The target was the bacterial thiamine biosynthesis protein ThiS.

Target sequence: MTARSHPCSACPGPVVARSREAMQVWVNGETHEVPEGTTLSALLESLQVGGPGVAVEVNAEVVRRARHPEHHLQAGDRVEIVTFVGGG

Starting minibinder sequence: PPPSSPAAAEEREKAQIKIVVRIAKLARESARLGGDEALKEQMIRLIEEFGRRFGYEERFARLIREARRMLASAGSAERMQELVRRYAAGEAQ

In silico complex, binder last:
């Protein structure tokens, strides 16, 4: 679908490719702004909630801790972060 | 025995996380609504399910007592006390 035969020139905004455009994600029901390309591990570090007892769902799907560094967030993602201590 | 044991542990952990997230969402929604009684009761049931399913009854006893206090203002104290008592006693049927 090439319905963009008229490219939107009303968005000449930041085309600086090296810029870190912000995007919004939901964290525990509240919006947060993060740079585009932010990984789940980077989000957790910025919120100071990392650690072995932390568990995360993105869009209702569990993301295992080993996958956090490679999971790139997208705008509008719904992230749920909980403290979970399964051992016992 | 590594393949089935590690995979089973992963699935168990995922199931635990999903229930804990559900509980957290209900608690957040209940707080937003000023302590909705139906959501509190649903949260308590999930906490009880978690403890029974995964053997964490003692670990969650404090959380169950807290949830029970939240319900006591709604006239459900007897029901909750009976449920906690049965759970703590390991009542056989």
């Amino acid at each position: 679908m090439t319905a963009r035969s008229h490219p939107c020139s009303a968005c000449p905004g930041p085309v600086v490719a090296r810029s870190r455009e912000a995007m919004q994600v939901w964290v525990n029901g509240e919006t947060h702004e993060v740079p585009e390309g932010t990984t789940l591990s980077a989000l957790l570090e910025s919120l100071q909630v990392g650690g072995p007892g932390v568990a995360v769902e993105v869009n209702a799907e569990v993301v295992r801790r080993a996958r956090h560094p490679e999971h790139h967030l997208q705008a509008g993602d719904r992230v749920e972060i909980v403290t979970f201590v399964g051992g016992g | 025995p590594p393949p089935s044991s590690p995979a089973a542990a992963e699935e168990r952990e995922k199931a635990q996380i999903k229930i804990v997230v559900r509980i957290a969402k209900l608690a957040r929604e209940s707080a937003r609504l000023g302590g909705d009684e139906a959501l509190k009761e649903q949260m308590i049931r999930l906490i009880e399910e978690f403890g029974r399913r995964f053997g964490y009854e003692e670990r969650f006893a404090r959380l169950i007592r807290e949830a029970r206090r939240m319900l006591a203002s709604a006239g459900s104290a007897e029901r909750m006390q009976e449920l906690v008592r049965r759970y703590a006693a390991g009542e056989a049927q």

Every structure and every effect on binding described here was computed by a prediction model rather than measured.

## Mutant 1

The predicted outcome of the binder mutations Glu13His and Val20Leu was a loss in target engagement relative to the starting design, which remained the working design. In helix 1, Glu13 had formed a salt bridge with target Arg64, whereas histidine found no steady partner. Val20 had rested against target Val82 and Phe84, but the longer leucine kept only the phenylalanine contact. Either loss could have been responsible.

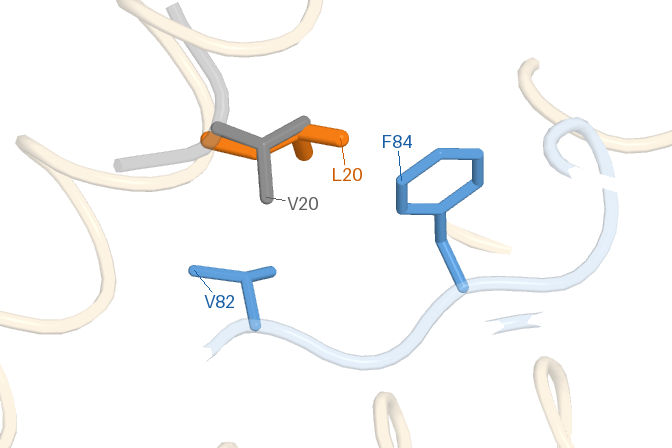
Val20Leu beside target Val82 and Phe84, with the old side chain gray, the new one orange and target residues blue. Here and below, any dashes link polar atoms that lie close in one sampled model; a bond that most other predictions lack is treated as absent in the text.

## Mutant 2

Together, Glu10Phe, Val21Tyr, Tyr56His and Arg59Leu greatly reduced predicted affinity and were discarded. Val21 had nestled against Glu57, Glu80 and Val82 on the target's strands, and Glu10 against target Arg64. The two helix 3 residues had only grazed the target's tail. The mutant could not be placed reliably, so its contacts were unknown, but tyrosine may have been too large for the valine's site.

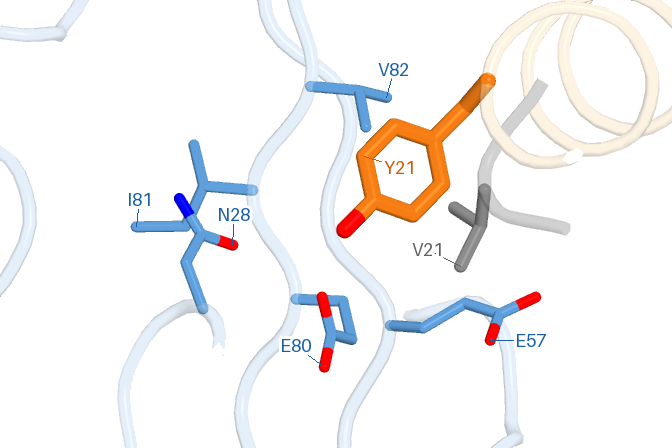
Val21Tyr laid onto the earlier design's pose, with target Glu57, Glu80 and Val82.

## Mutant 3

For Glu10Asp, Ile17Asn, Phe50Met and Arg59Glu, the computed verdict was strongly destabilizing for binding, and none was kept. Ile17 in helix 1 had covered target Ala55 and Val62, while Phe50 in helix 2 had met target Phe84. No dependable complex emerged. A polar asparagine plausibly suited that nonpolar patch poorly, although its effect could not be separated from the others.

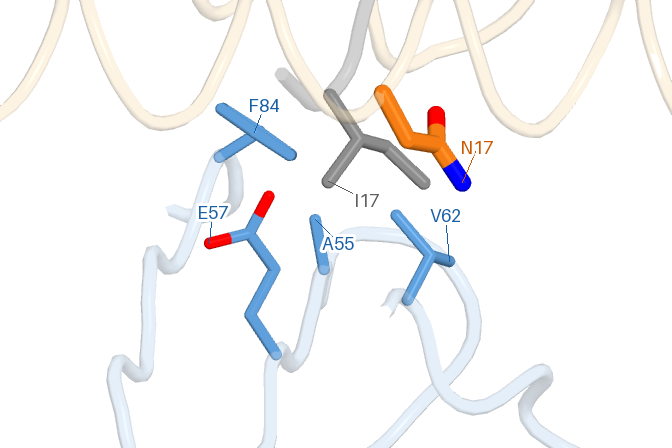
Ile17Asn with target Ala55, Glu57, Val62 and Phe84.

## Mutant 4

With Val21His and Arg28Leu, predicted affinity sank far below that of the working design, which was retained. Binder Arg28 had lain against target Asn28 and formed a salt bridge with target Glu80, a pairing that leucine could not supply. Histidine also put a polar ring in place of compact Val21. Both were plausible liabilities, but the modelled arrangement was too uncertain to distinguish them.

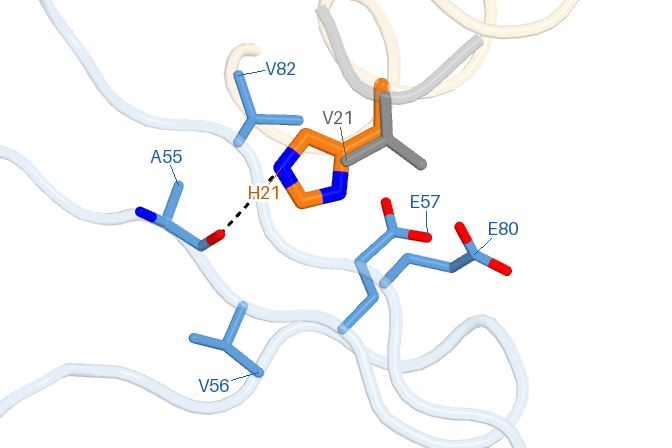
Val21His with target Glu57, Glu80 and Val82.

## Mutant 5

Modelled binding strength with Glu13Asn, Lys14Glu, Val20Leu and Tyr56Glu seemed lower than for the working design, and the set was dropped. The binder shifted on the target. Asn13 lost the salt bridge to target Arg64, and Glu14 kept target Val62 but no longer touched that arginine. Leu20 again gave up target Val82, while Glu56 lost the tyrosine's faint contact with the target's tail. The losses shared with mutant 1 cast suspicion on positions 13 and 20.

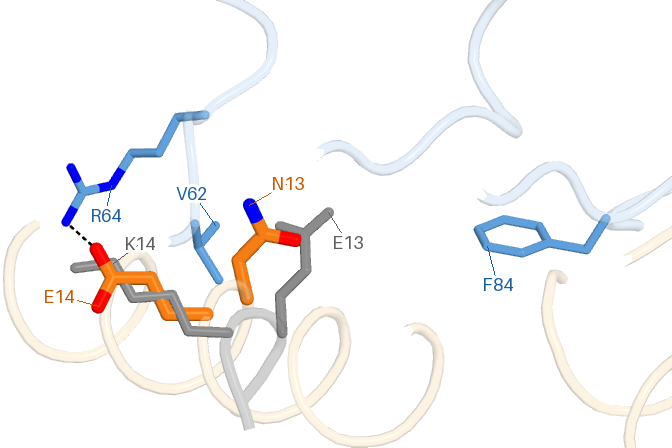
Lys14Glu and Glu13Asn with target Val62, Arg64 and Phe84.

## Mutant 6

The predicted outcome of Ala7Glu, Lys14Glu, Ala67Ile and Leu71Pro was an improvement in engagement, and this mutant became the working design. Lys14 had touched target Val62 and Arg64, placing two positive side chains together. In a shifted pose, Glu14 kept the valine contact and formed a salt bridge with the arginine. The other three positions had no steady target contact before or after. Charge pairing was an attractive explanation, but Lys14Glu had made no such bridge in mutant 5, so the accompanying mutations probably mattered.

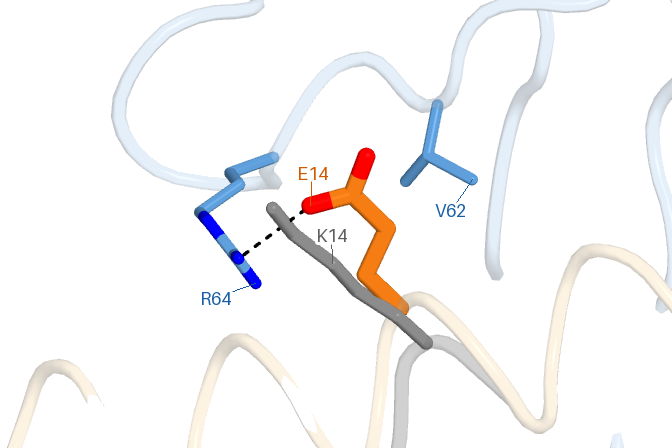
Lys14Glu with target Val62 and Arg64.

## Mutant 7

The Ile17Phe and Lys25His substitutions sharply reduced predicted affinity and were not adopted. In the working design, Ile17 fitted among target Ala55, Val62 and Phe84, and Lys25 lay against target Glu80. The mutant had no trustworthy placement. The rigid phenyl ring may have mismatched the isoleucine's site, while a shorter, mostly neutral histidine may have been a poorer neighbor for glutamate.

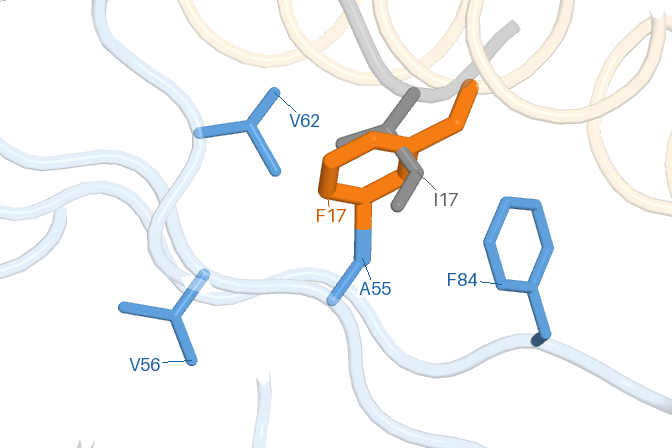
Ile17Phe with target Ala55, Val62 and Phe84.

## Mutant 8

The computed verdict on Glu14Gln, Ile17Leu, Arg86Ala and Ala89Gly was strongly destabilizing for binding, so the working design stood. Neutral Gln14 still touched target Arg64 but lost both the salt bridge and target Val62. In helix 4, Ala86 lost a faint contact with target Val85, and Gly89 only brushed target Phe84, against which alanine had packed. Leu17 kept the isoleucine's partners, though perhaps with a poorer fit. A new salt bridge from Lys25 to target Glu57 evidently did not compensate.

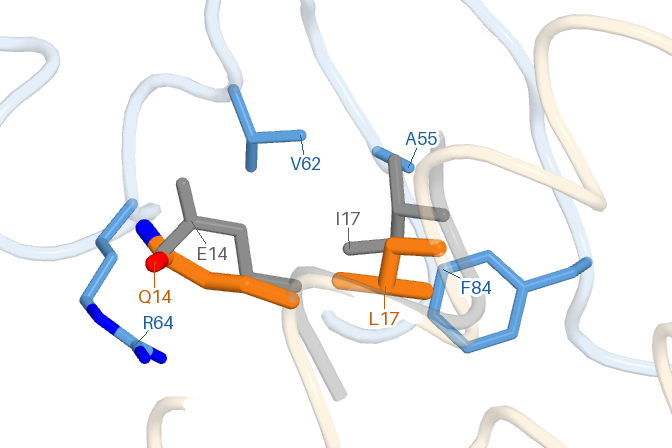
Ile17Leu and Glu14Gln with target Ala55, Val62, Arg64 and Phe84.

## Mutant 9

With Glu14Met and Arg28Lys, expected affinity fell far below that of the working design, and both were rejected. Methionine removed the charge that had paired with target Arg64. Arg28 had both hydrogen-bonded to the backbone of target Asn28 and bridged to target Glu80. Lysine's single amino group may have been unable to do both jobs of the broad guanidinium group, although no reliable pose was available to show this.

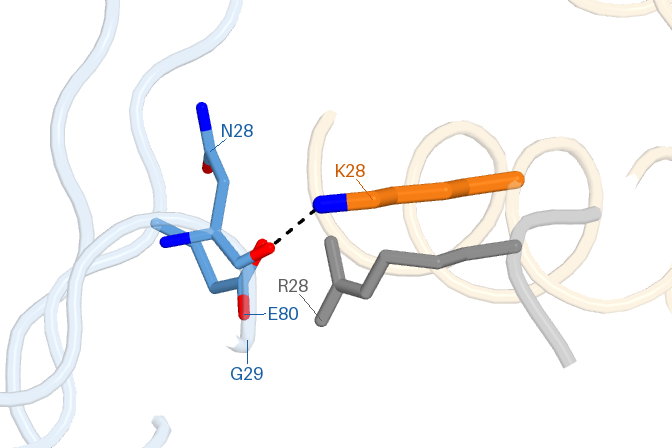
Arg28Lys with target Asn28, Gly29 and Glu80.

## Mutant 10

Modelled binding with Glu11Asp, Arg28Lys, Arg86Lys and Ala88Glu seemed far weaker than for the working design, which stayed unchanged. Again the binder's position was unresolved. Glu11 and Arg86 had only skimmed target Arg64 and Val85, respectively, and Ala88 had lacked a steady contact. As the only well-connected residue replaced, Arg28 was the likeliest source of the loss, suggesting that preserving its charge was insufficient.

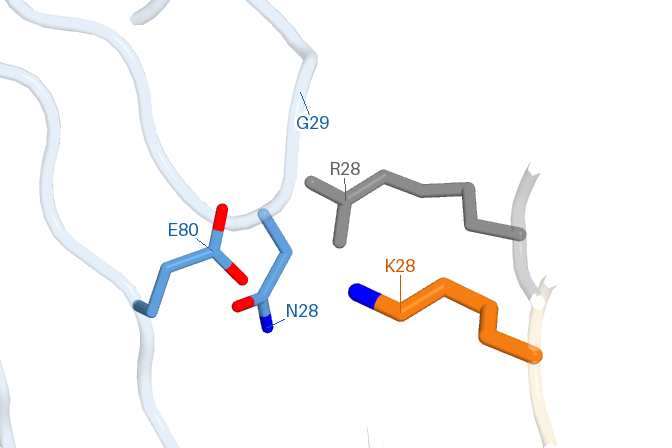
Arg28Lys beside target Asn28, Gly29 and Glu80.

## Mutant 11

The predicted outcome of Glu10Arg and Arg85Lys was improved engagement, and both entered the working design. The contacts did not explain the gain. Glu10 had made a salt bridge and a backbone hydrogen bond with target Arg64. Arg10 still touched that residue but brought a like charge close, and Glu14 lost its bridge to it too. Lys85 simply preserved the arginine's hydrogen bond to the backbone of target Thr83 and its contact with target Phe84.

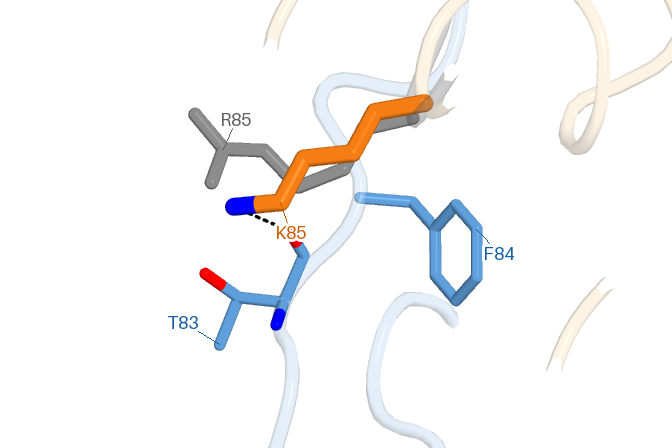
Arg85Lys with target Thr83 and Phe84.

## Mutant 12

Combined, Glu14Lys, Glu29Ala, Lys85Arg and Ala88Arg reduced predicted affinity, and the mutant was set aside. Arg85 leaned on target Thr83 but lost the lysine's hydrogen bond and its contact with target Phe84. Positions 14 and 88 kept their respective partners, target Val62 and Phe84, and position 29 still had no steady one. Glu13 and Gln16 gained contact with target Phe84, so the visible losses centered on position 85.

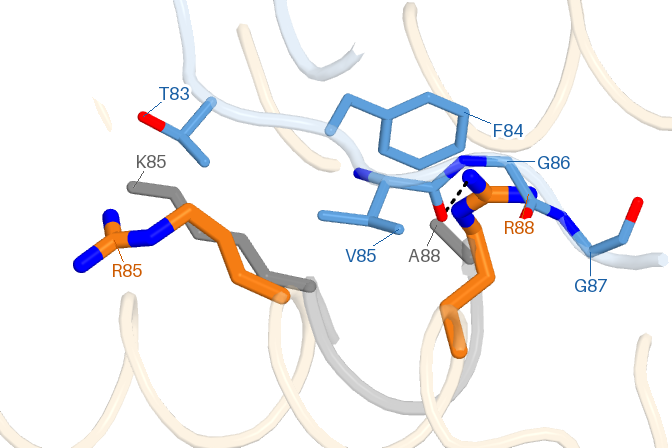
Lys85Arg and Ala88Arg with target Thr83, Phe84 and Val85.

## Mutant 13

For Ile17Val and Ala88Arg, the computed verdict was destabilizing for binding, and the pair was not carried forward. The binder moved, yet Val17 still met target Ala55, Val62 and Phe84, and Arg88 kept the alanine's contact with that phenylalanine. These unchanged partners offered no explanation. Valine, one carbon smaller than isoleucine, may have filled the site less completely.

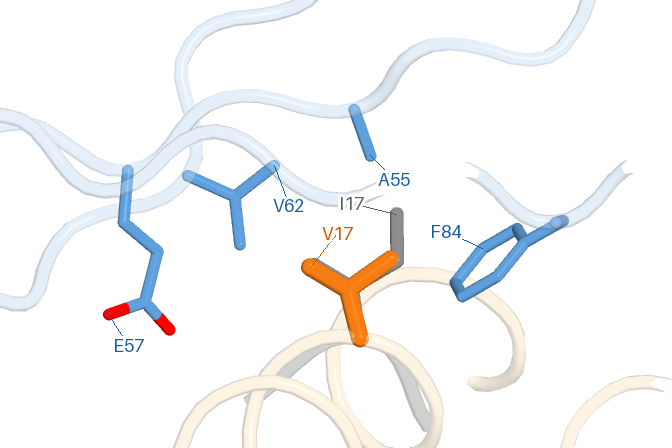
Ile17Val with target Ala55, Val62 and Phe84.

## Mutant 14

With Arg45Glu and Lys85Arg, predicted affinity dropped below that of the working design, and neither was retained. Position 45 in helix 2 had no steady target contact in either form. Lys85 had engaged target Thr83 and Phe84, whereas arginine merely grazed them and target Val85. Together with mutants 11 and 12, this suggested that lysine fitted better here, although the exchange was never tested alone.

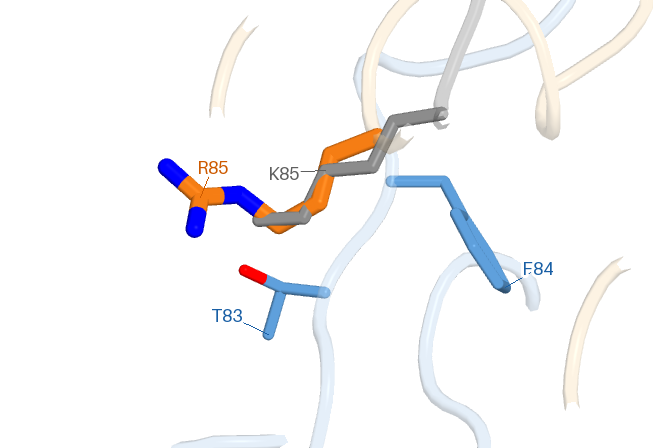
Lys85Arg with target Thr83 and Phe84.

## Mutant 15

Modelled binding strength with Gly75Leu and Ala88Arg seemed higher than for the working design, which this mutant replaced. Loop position 75 made no steady target contact before or after, and Arg88, like alanine, lay against target Phe84. Elsewhere, Gln16 and Phe50 gained contact with that ring and Gln81 with target Val82, while Lys85 lost its hydrogen bond to target Thr83. Broader packing may have outweighed the lost bond. Since Ala88Arg had also appeared in two poorer mutants, it could not be credited alone.

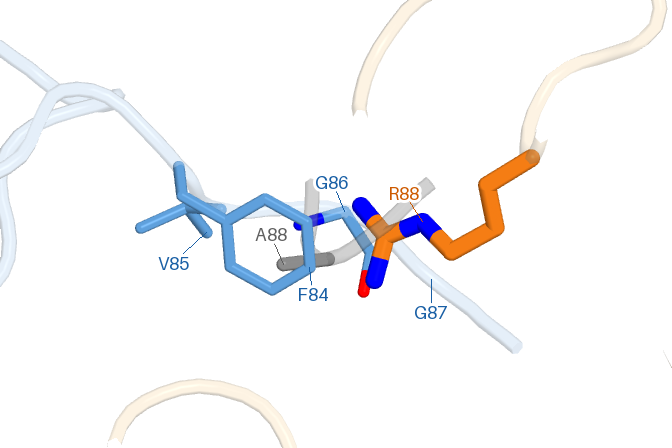
Ala88Arg with target Phe84 through Gly87, the old binder laid onto the new pose.

## Mutant 16

The predicted outcome of Ile17His and Tyr56Leu was a large loss of engagement, and both were discarded. Ile17 had covered target Ala55 and Val62, while Tyr56 had by now come to rest on target Gly88 and hydrogen-bond to its backbone. No convincing complex was obtained. Histidine probably matched the nonpolar patch poorly in shape and polarity, and leucine lacked the tyrosine's ring and hydroxyl group.

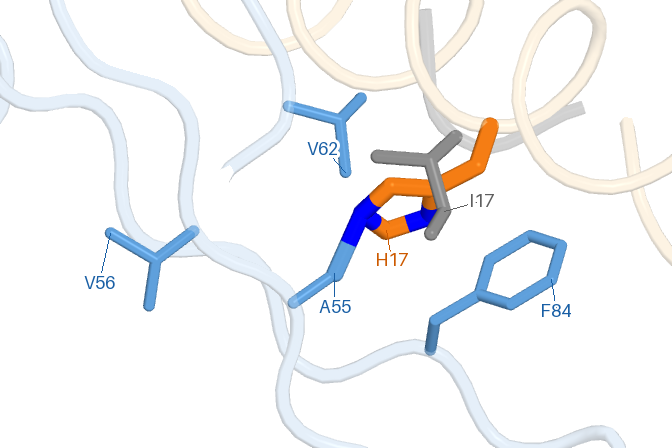
Ile17His with target Ala55, Val62 and Phe84.

## Mutant 17

The Ile17Phe and Gln81Tyr substitutions greatly reduced expected affinity, leaving the working design in place. Gln81 had touched target Val82 and hydrogen-bonded to the backbone of target Thr83. The binding geometry became uncertain, as it had with Phe17 in mutant 7. Aromatic rings may have fitted poorly both there and at the isoleucine's site over target Ala55 and Val62.

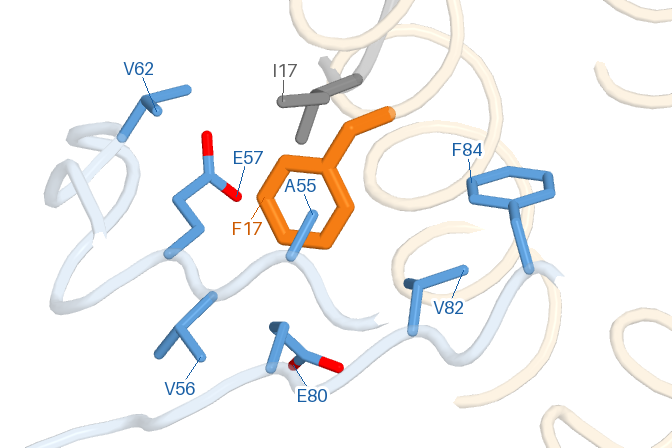
Ile17Phe among target Ala55, Glu57, Val62, Val82 and Phe84.

## Mutant 18

The computed verdict on Arg10His, Lys25Leu, Arg28Lys and Lys85Ile was strongly destabilizing for binding, and none was adopted. His10, Leu25 and Ile85 still touched target Arg64, Glu80 and Phe84, respectively. Lys28 kept the salt bridge to target Glu80 but lost the backbone hydrogen bond to target Asn28, consistent with a double role for arginine. Phe50 also left target Phe84. A new salt bridge from Glu7 to target Arg64 and contact between Ile17 and target Phe84 did not rescue the mutant.

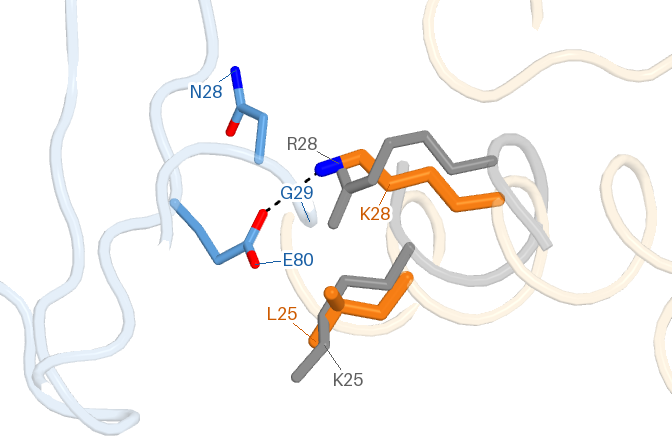
Arg28Lys and Lys25Leu with target Asn28, Gly29 and Glu80.

## The resulting design

Mutant 15 was the best design overall and was predicted to bind far better than the start, with a confidently modelled interface. It carried Ala7Glu, Glu10Arg, Lys14Glu, Ala67Ile, Leu71Pro, Gly75Leu, Arg85Lys and Ala88Arg.

Final sequence: PPPSSPEAAREREEAQIKIVVRIAKLARESARLGGDEALKEQMIRLIEEFGRRFGYEERFARLIREIRRMPASALSAERMQELVKRYRAGEAQ

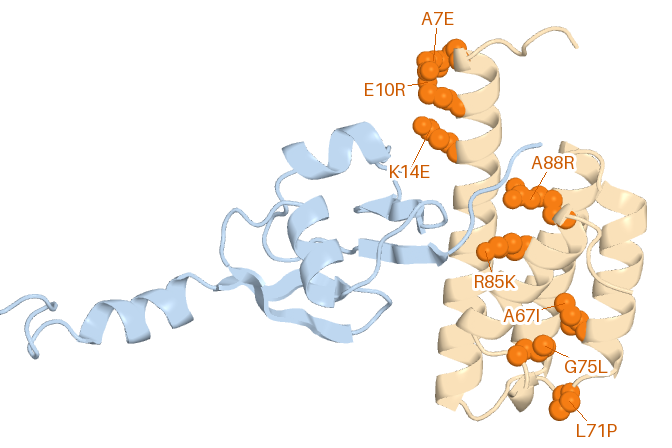
The final complex, with the target pale blue, the binder pale orange and side chains that differ from the start as orange spheres.

## What the predictions favored

The predictions favored a binder whose first helix laid branched nonpolar side chains on the target: Ile17 on target Ala55 and Val62, and Val20 and Val21 around target Val82. Further along, they favored Lys25 and Arg28 beside target Glu80, with the arginine also reaching the backbone of target Asn28. Near target Arg64 they retained Glu13 and Glu14 but also accepted Arg10, so charge pairing alone was an unreliable guide.

They also favored surrounding target Phe84 with nonpolar groups and long side chains, supplied by binder Gln16, Val20, Phe50, Val84, Lys85 and Arg88. Polar groups on Gln81 and Tyr56 hydrogen-bonded to the target backbone at Thr83 and Gly88, respectively.

The changes to avoid, by these predictions, were replacing Ile17 even with leucine or valine, leucine at position 20, rings at 21, lysine or leucine at 28, and a return to arginine at 85. Because every mutant combined several mutations, each of these preferences remained an inference.